User: The target is a NADAR family protein from Bacteroidota: MSIWFKKVKEEYGWMGNMAPYPIKFDGKVWLTSEALFQGMRYDVVGIKEIIRSEKSPMGAKMKAKKFKDQMVVVPMSAEDVENMRKCVRMKFDQHPELKKELMKTKGVFIYEDIGNRNGERHKFWGAKKISENEGDGQNMMGKILMELRDEYLME
The starting binder is a nanobody: QVQLVESGGGLVQAGGSLRLSCAASGYTDSIDVYGWFRQAPGKEREGVAAMREKTGRALYADSVKGRFTISRDKGKNTVYLQMDSLKPEDTATYYCAADSGDSLAFFDYHWGQGTQVTVSS

Backbone model:
């Protein structure tokens, strides 16, 4: 009934932002949706380039944290969420195999599994698993994926 | 541990003002960011303002920019949200939050009970 995605190498790992599906945006390649999302939190080109140049999504996230004093988006604001929607849409638009797999999940509820993490940012983007069909968290990542899936199914 | 206690909510007419307070206590020396979140009935909780403790640099969501001001009184360990030109869509429970800014470890300091702001038309 429900999908709980977590690690990149697991069955639904392709749903996550750490999965290695490059995105072309504004004439440049971003190695993951995580890297692009972090870059969208800045308006200084040099900082965007430092984040984009990281070899891994964790590296991109850590570089973004080093520049957090220059961030121009309030974390978890409506603008931050809209940026995430854009990144996720570009990922699936540009990788037709993923779009097809996402459409196969029609009618299934999707959660981002945060495991044992408890911080408020984790419960904003994902959920802690209570049972197979119940999570503790706002699950904004799962909601974004289900929104996108439902849009694709209406095309 | 850090404890955050919000106050200052209430009922106000559209166009009016309120000032919310957030008293911080406990081990506050590690706090790097203070923030305000809100949640309207039937809506998701969203961040509306954040402030870097060290520099005082503030950021705002587009929906409140120019109307809300986050500030801090270091002497009282208190963070404020001045809300001016209030609109009915600002009606929500408002929560204070803090972040330690540790690069690899993250301690979310819990928002408290929240304080209700109701803006009547």
How does it sit?

Expert: Its framework supplies much of the interface. Numbering sequentially along each chain, binder F37 and G47 meet target M76, and binder E44 pairs with target K143. In CDR2, R52, R57 and L59 lie along the target's loop from K68 to V72. D32 in CDR1 forms a salt bridge with target K68, while CDR3 reaches target M62, K65, G119 and E120. All structures and effects on binding here are computed predictions, not measurements.

User: In the first trial, what do R52->Y in CDR2 plus L104->E and F106->N in CDR3 do to target engagement?

Expert: They probably strengthen it, and this becomes the parent sequence. Y52 gives up arginine's salt bridge with target D69, but still rests against K68 and D69 and hydrogen-bonds to the K68 backbone. Position 104 leaves target M62 and only grazes a lysine-rich patch, which may suit glutamate. Position 106 makes no lasting contact either way. No single change can take the credit.

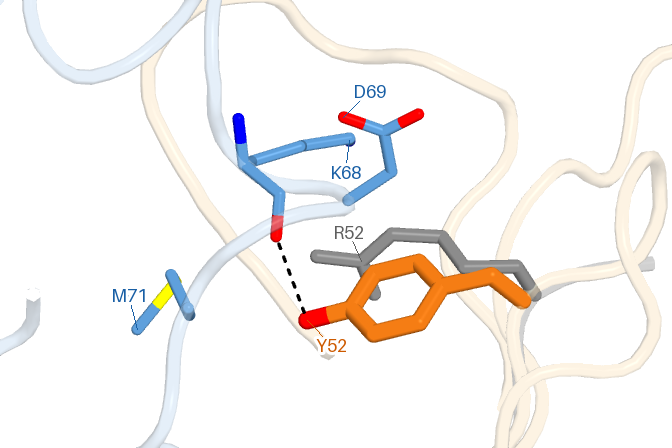
R52->Y beside target K68, D69 and M71, with the old side chain gray, the new one orange and target residues blue. The close-ups each come from a single predicted structure, whose polar contacts are dashed; the text goes by what most predictions agree on, which may be fewer bonds.

User: Does the binder bind better with L59->I in CDR2?

Expert: No, predicted binding is about the same, so the parent sequence stays. Leucine lies against target M71 and V72, and isoleucine extends that to V73 and V74, without a clear benefit here.

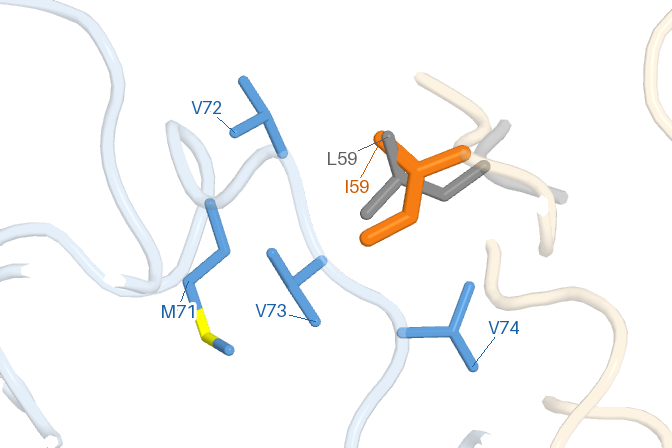
L59->I beside target M71 through V74.

User: Would it lose grip with Y52->F, L59->F and, in CDR3, G101->W?

Expert: Yes, its predicted grip loosens sharply. The variant has no reliable placement, so new contacts are unknown. F52 lacks the hydroxyl that could bond to the target K68 backbone, while rings at 59 and 101 may crowd the target's loop. Any of these could be responsible.

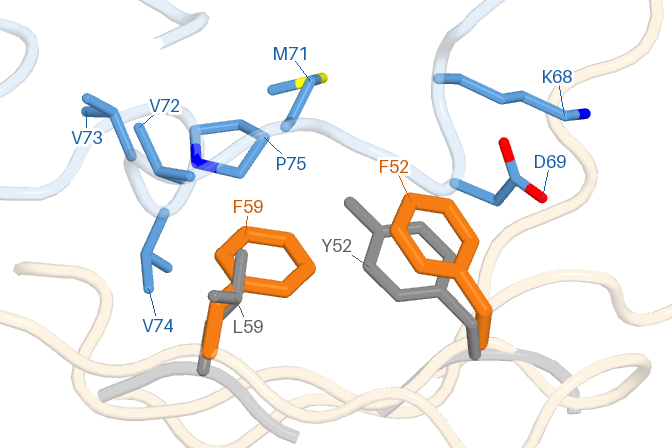
L59->F and Y52->F near target K68, D69 and M71 through P75.

User: What follows from L59->W with D102->N in CDR3?

Expert: Probably much weaker engagement, again without a trustworthy pose. Binder D102 has no persistent contact to lose, so suspicion falls on tryptophan's bulk where leucine meets target M71 and V72, though the lost charge could also matter.

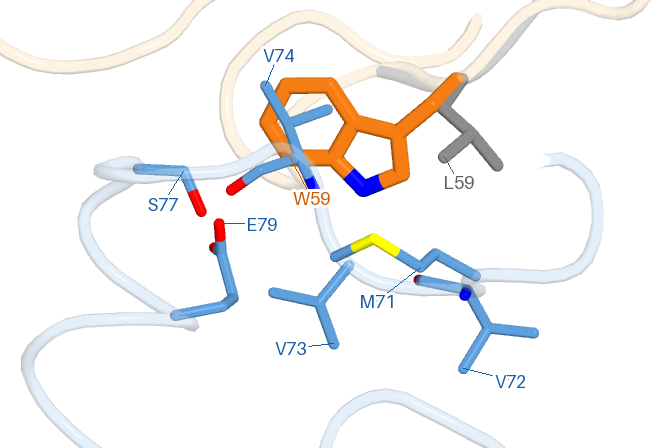
L59->W, overlaid on the earlier pose, near target M71 through V74.

User: Is binding better with A105->W in CDR3?

Expert: Yes, it is predicted to improve, and the change is kept. Alanine makes no sustained contact, whereas tryptophan settles against target K68, M71 and P75. Its broad ring plausibly covers a nonpolar patch that a methyl group cannot reach.

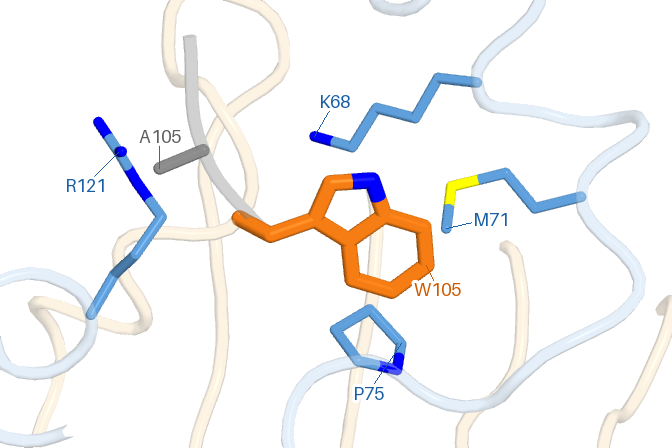
A105->W among target K68, M71, P75 and R121.

User: Would R57->G in CDR2, with N106->S and D108->N in CDR3, loosen its grip?

Expert: Yes, the modelled grip is far looser. Glycine loses R57's hydrogen bonds to the backbone of target D69 and M71, and its contact with Q70. Position 108 goes from resting on target G119 to skimming it. S106 gains a hydrogen bond to target R121, apparently too little compensation. Losing R57 is a plausible cause, but it is not isolated.

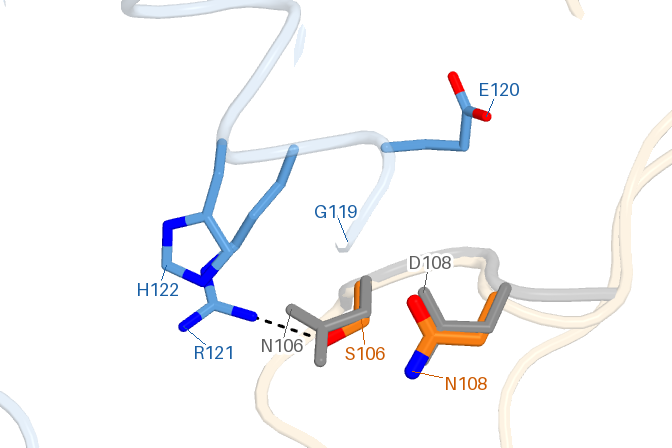
N106->S and D108->N near target G119 through H122.

User: What is the consequence of D99->W and E104->W, both in CDR3?

Expert: Engagement is probably far weaker, and no dependable pose emerges. In the parent sequence, D99 forms a salt bridge with target K68, and E104 brushes the helix bearing K61 and K65. Replacing both acids with large rings may sacrifice attraction to these lysines and add crowding.

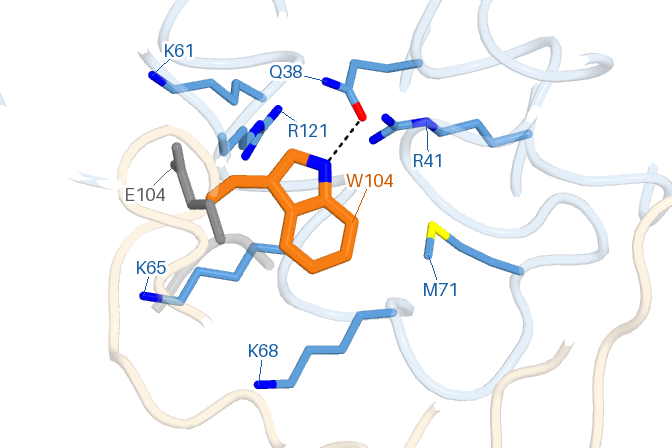
E104->W near target K61, K65, K68 and R121.

User: Does it bind better with L59->F and E104->Q?

Expert: No, the prediction is much worse, with the placement uncertain. Glutamine keeps roughly glutamate's size but removes its charge near target K61 and K65. Every aromatic at binder 59 has accompanied a large drop, suggesting limited room beside target M71 and V72, though none comes alone.

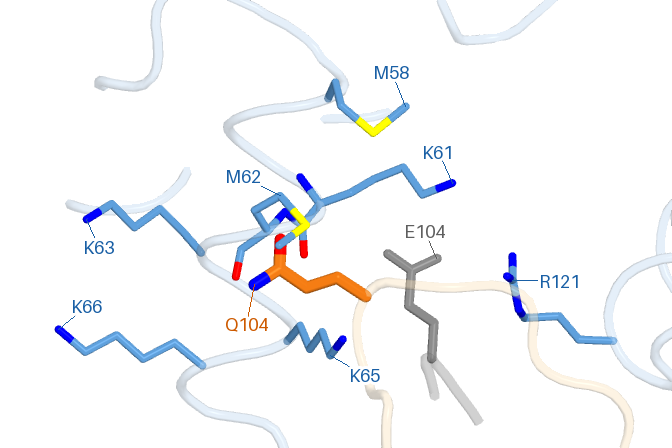
E104->Q, overlaid on the earlier pose, near target K61, M62 and K65.

User: With W105 now present, would L59->I cost it grip?

Expert: No, its grip is expected to tighten, and I59 joins the parent sequence. As before, contact spreads from target M71 and V72 to V73 and V74, a nonpolar stretch suited to a compact, branched side chain. Binder W105 also touches M71, so the two may cooperate, but the contacts do not establish why the outcome differs this time.

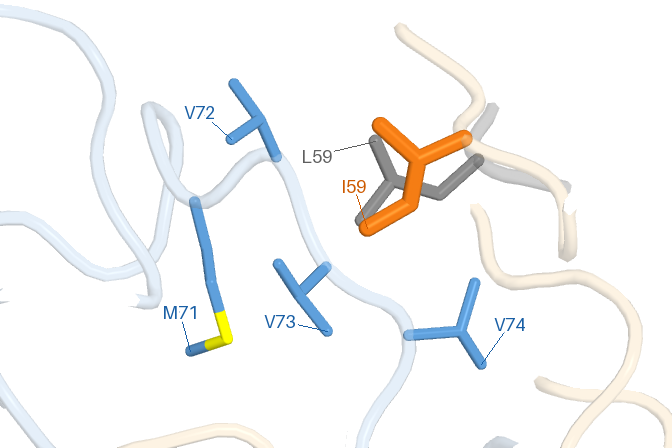
L59->I alongside target M71, V72, V73 and V74.

User: How does engagement respond to D32->S in CDR1, with R57->M and I59->E?

Expert: It probably weakens greatly, and the binder has no convincing placement. Serine cannot keep the salt bridge to target K68, methionine cannot supply R57's side-chain hydrogen bonds, and glutamate brings charge to the target's valines. Their individual costs cannot be separated.

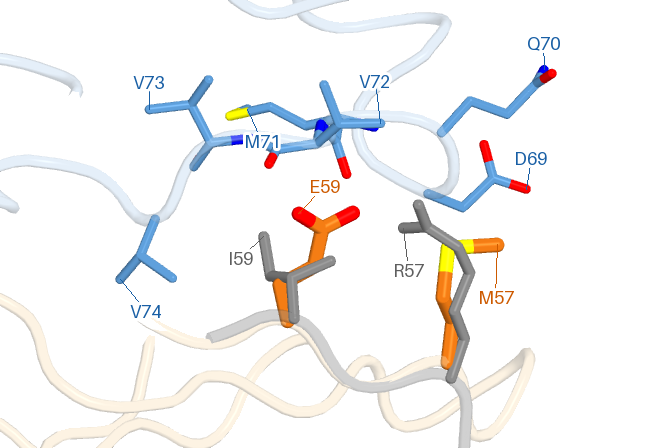
I59->E and R57->M, overlaid on the earlier pose, near target D69 through V74.

User: Does G101->K improve binding?

Expert: No, computed binding is about level, and the change is not kept. Position 101 stays peripheral, grazing target K65 instead of K68. Binder D99's salt bridge to K68, absent in the current parent sequence, returns, while binder D108 loses contacts with target G119 and R121. These shifts may cancel.

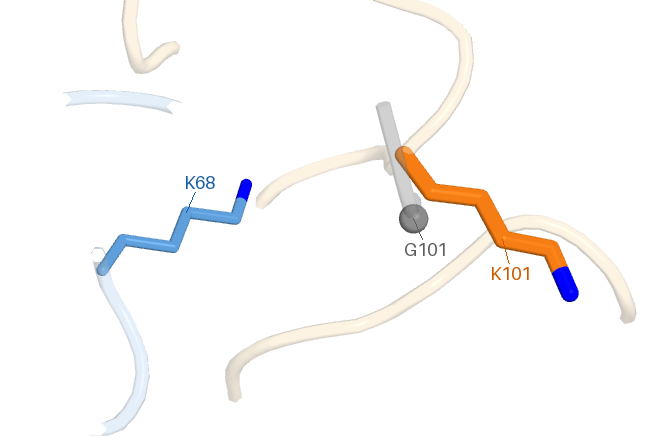
G101->K near target K68.

User: Would it lose grip with I59->R and G101->V?

Expert: Yes, its predicted grip loosens. R59 hydrogen-bonds to the target M71 backbone but gives up the nonpolar contacts along M71 to V74, and binder R57 loses its hold on Q70 and M71. V101 only skims target K65 and K68, so position 59 is the likelier cause. The D99 salt bridge appears here too, without rescuing the design.

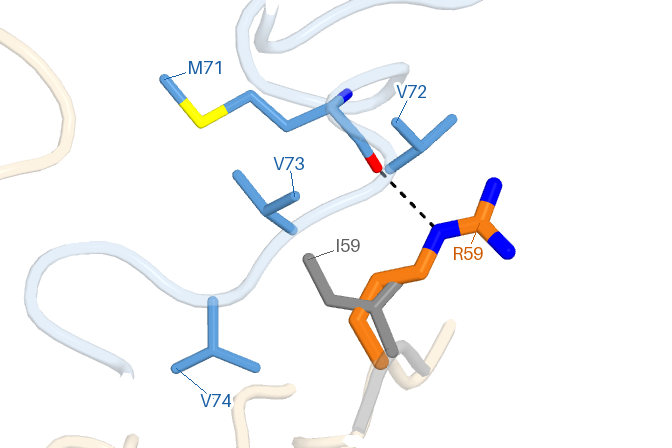
I59->R beside target M71 through V74.

User: What do G101->Q, F107->H and Y109->R, all in CDR3, do to engagement?

Expert: They probably weaken it considerably. Q101 makes no lasting contact. Position 107 trades light contact with target P75, M76 and E120 for a glancing one with R121, and 109 moves from target G119 to E120. Binder W111 gains a hydrogen bond to E120, but W105 loses target K68 and N106 loses R121. Replacing the aromatics may unsettle the whole loop.

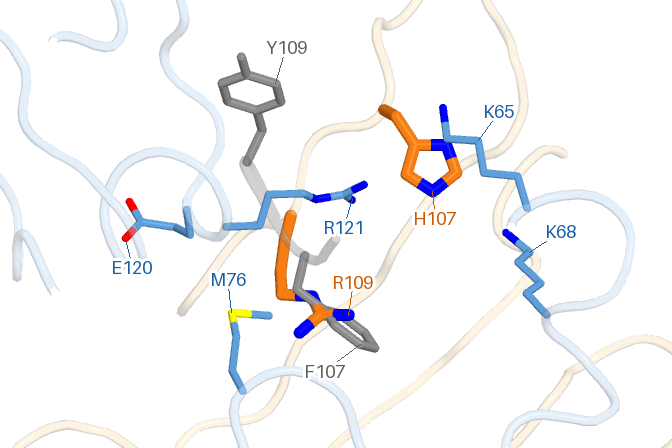
F107->H and Y109->R, with the old binder overlaid on the new pose, near target M76, E120 and R121.

User: Is binding better with S100->E and G101->K in CDR3?

Expert: Yes, it is predicted to be better, and both are carried forward. S100 has no regular contact, whereas E100 hydrogen-bonds through its backbone to target K68. K101 only brushes that lysine, and binder D99 pairs with it again. Since G101->K alone makes little difference, E100 seems to matter, by itself or with K101, perhaps by adding negative charge near K68.

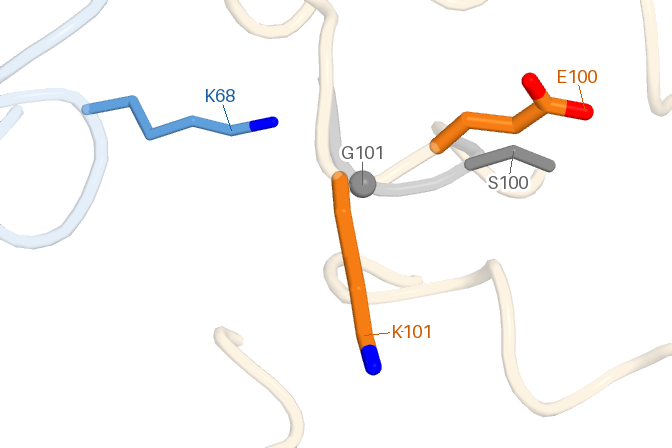
S100->E and G101->K near target K68.

User: Would D102->S loosen its grip?

Expert: No, the modelled grip stays about the same, and D102 remains. Both residues hydrogen-bond to target K65 through the binder's backbone, which probably explains why the side chain can change.

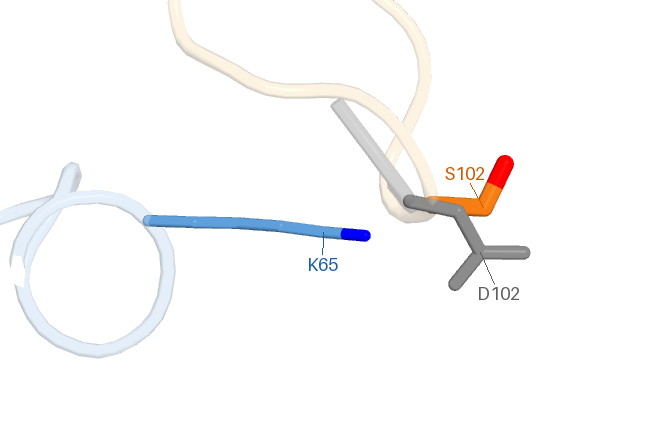
D102->S beside target K65.

User: What is the effect of F107->Y on engagement?

Expert: Probably little, so F107 stays. Phenylalanine now rests on target P75 and M76, while tyrosine instead makes a backbone hydrogen bond to R121. Binder N106 gains a bond to target H122, but binder R45 loses its links to E120 and Q138, and D102 its bond to K65. The gains and losses appear to balance.

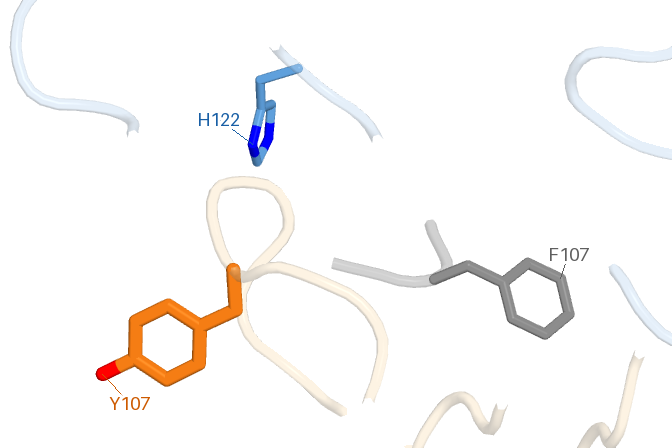
F107->Y, with the old binder overlaid on the new pose, near target H122.

User: Does it bind better with D32->K and, in CDR3, S103->Y?

Expert: No, it is predicted to bind worse. Y103 lies against target K65, which serine only grazes, but K32 loses the salt bridge to target K68. Binder D99 and E100 also let go of K68, and D102 of K65. Charge repulsion is a reasonable explanation, though tyrosine's bulk could contribute.

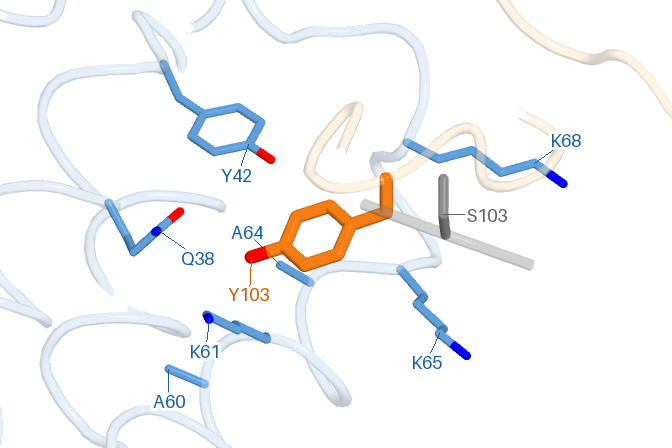
S103->Y, with the old binder overlaid on the new pose, near target K61, K65 and K68.

User: Which design is best overall, and what does this target want?

Expert: The best carries R52->Y, L59->I, S100->E, G101->K, L104->E, A105->W and F106->N. It is predicted to bind far better than the start, with a confidently modelled interface.

Its sequence is: QVQLVESGGGLVQAGGSLRLSCAASGYTDSIDVYGWFRQAPGKEREGVAAMYEKTGRAIYADSVKGRFTISRDKGKNTVYLQMDSLKPEDTATYYCAADEKDSEWNFDYHWGQGTQVTVSS

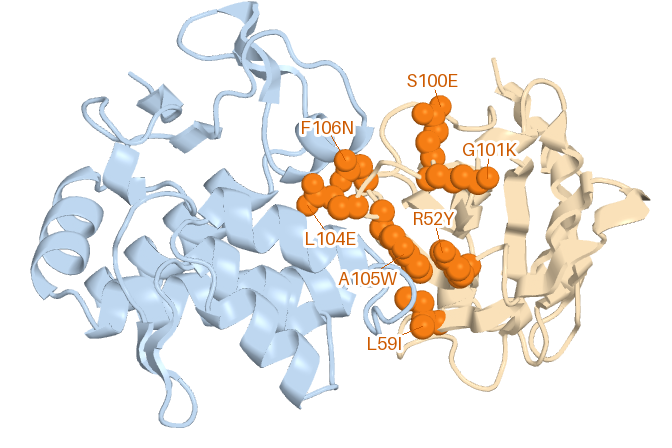
The whole final complex, with the target pale blue, the binder pale orange and side chains that differ from the start as orange spheres.

The predictions favor acidic binder residues around target K68, with D32 and D99 forming salt bridges and E100 bonding through its backbone. Along the target's loop from K68 to P75, they favor a large aromatic at 105 and a compact, branched hydrophobe at 59, the best-isolated gains, alongside Y52 and the backbone-binding R57.

Binder F107 covers target P75 and M76, while N106, D108 and Y109 hold G119 to R121. Framework F37, E44, R45, G47, D62 and W111 complete the interface, though no trial varies them. Lysine at 101, serine at 102 and tyrosine at 107 appear tolerated.

The predictions discourage aromatic or charged residues at 59, removing R57, stripping acids from near the target's lysines, and replacing F107 and Y109 with polar or basic residues. These cautions are less certain, because each comes from changes made in combination.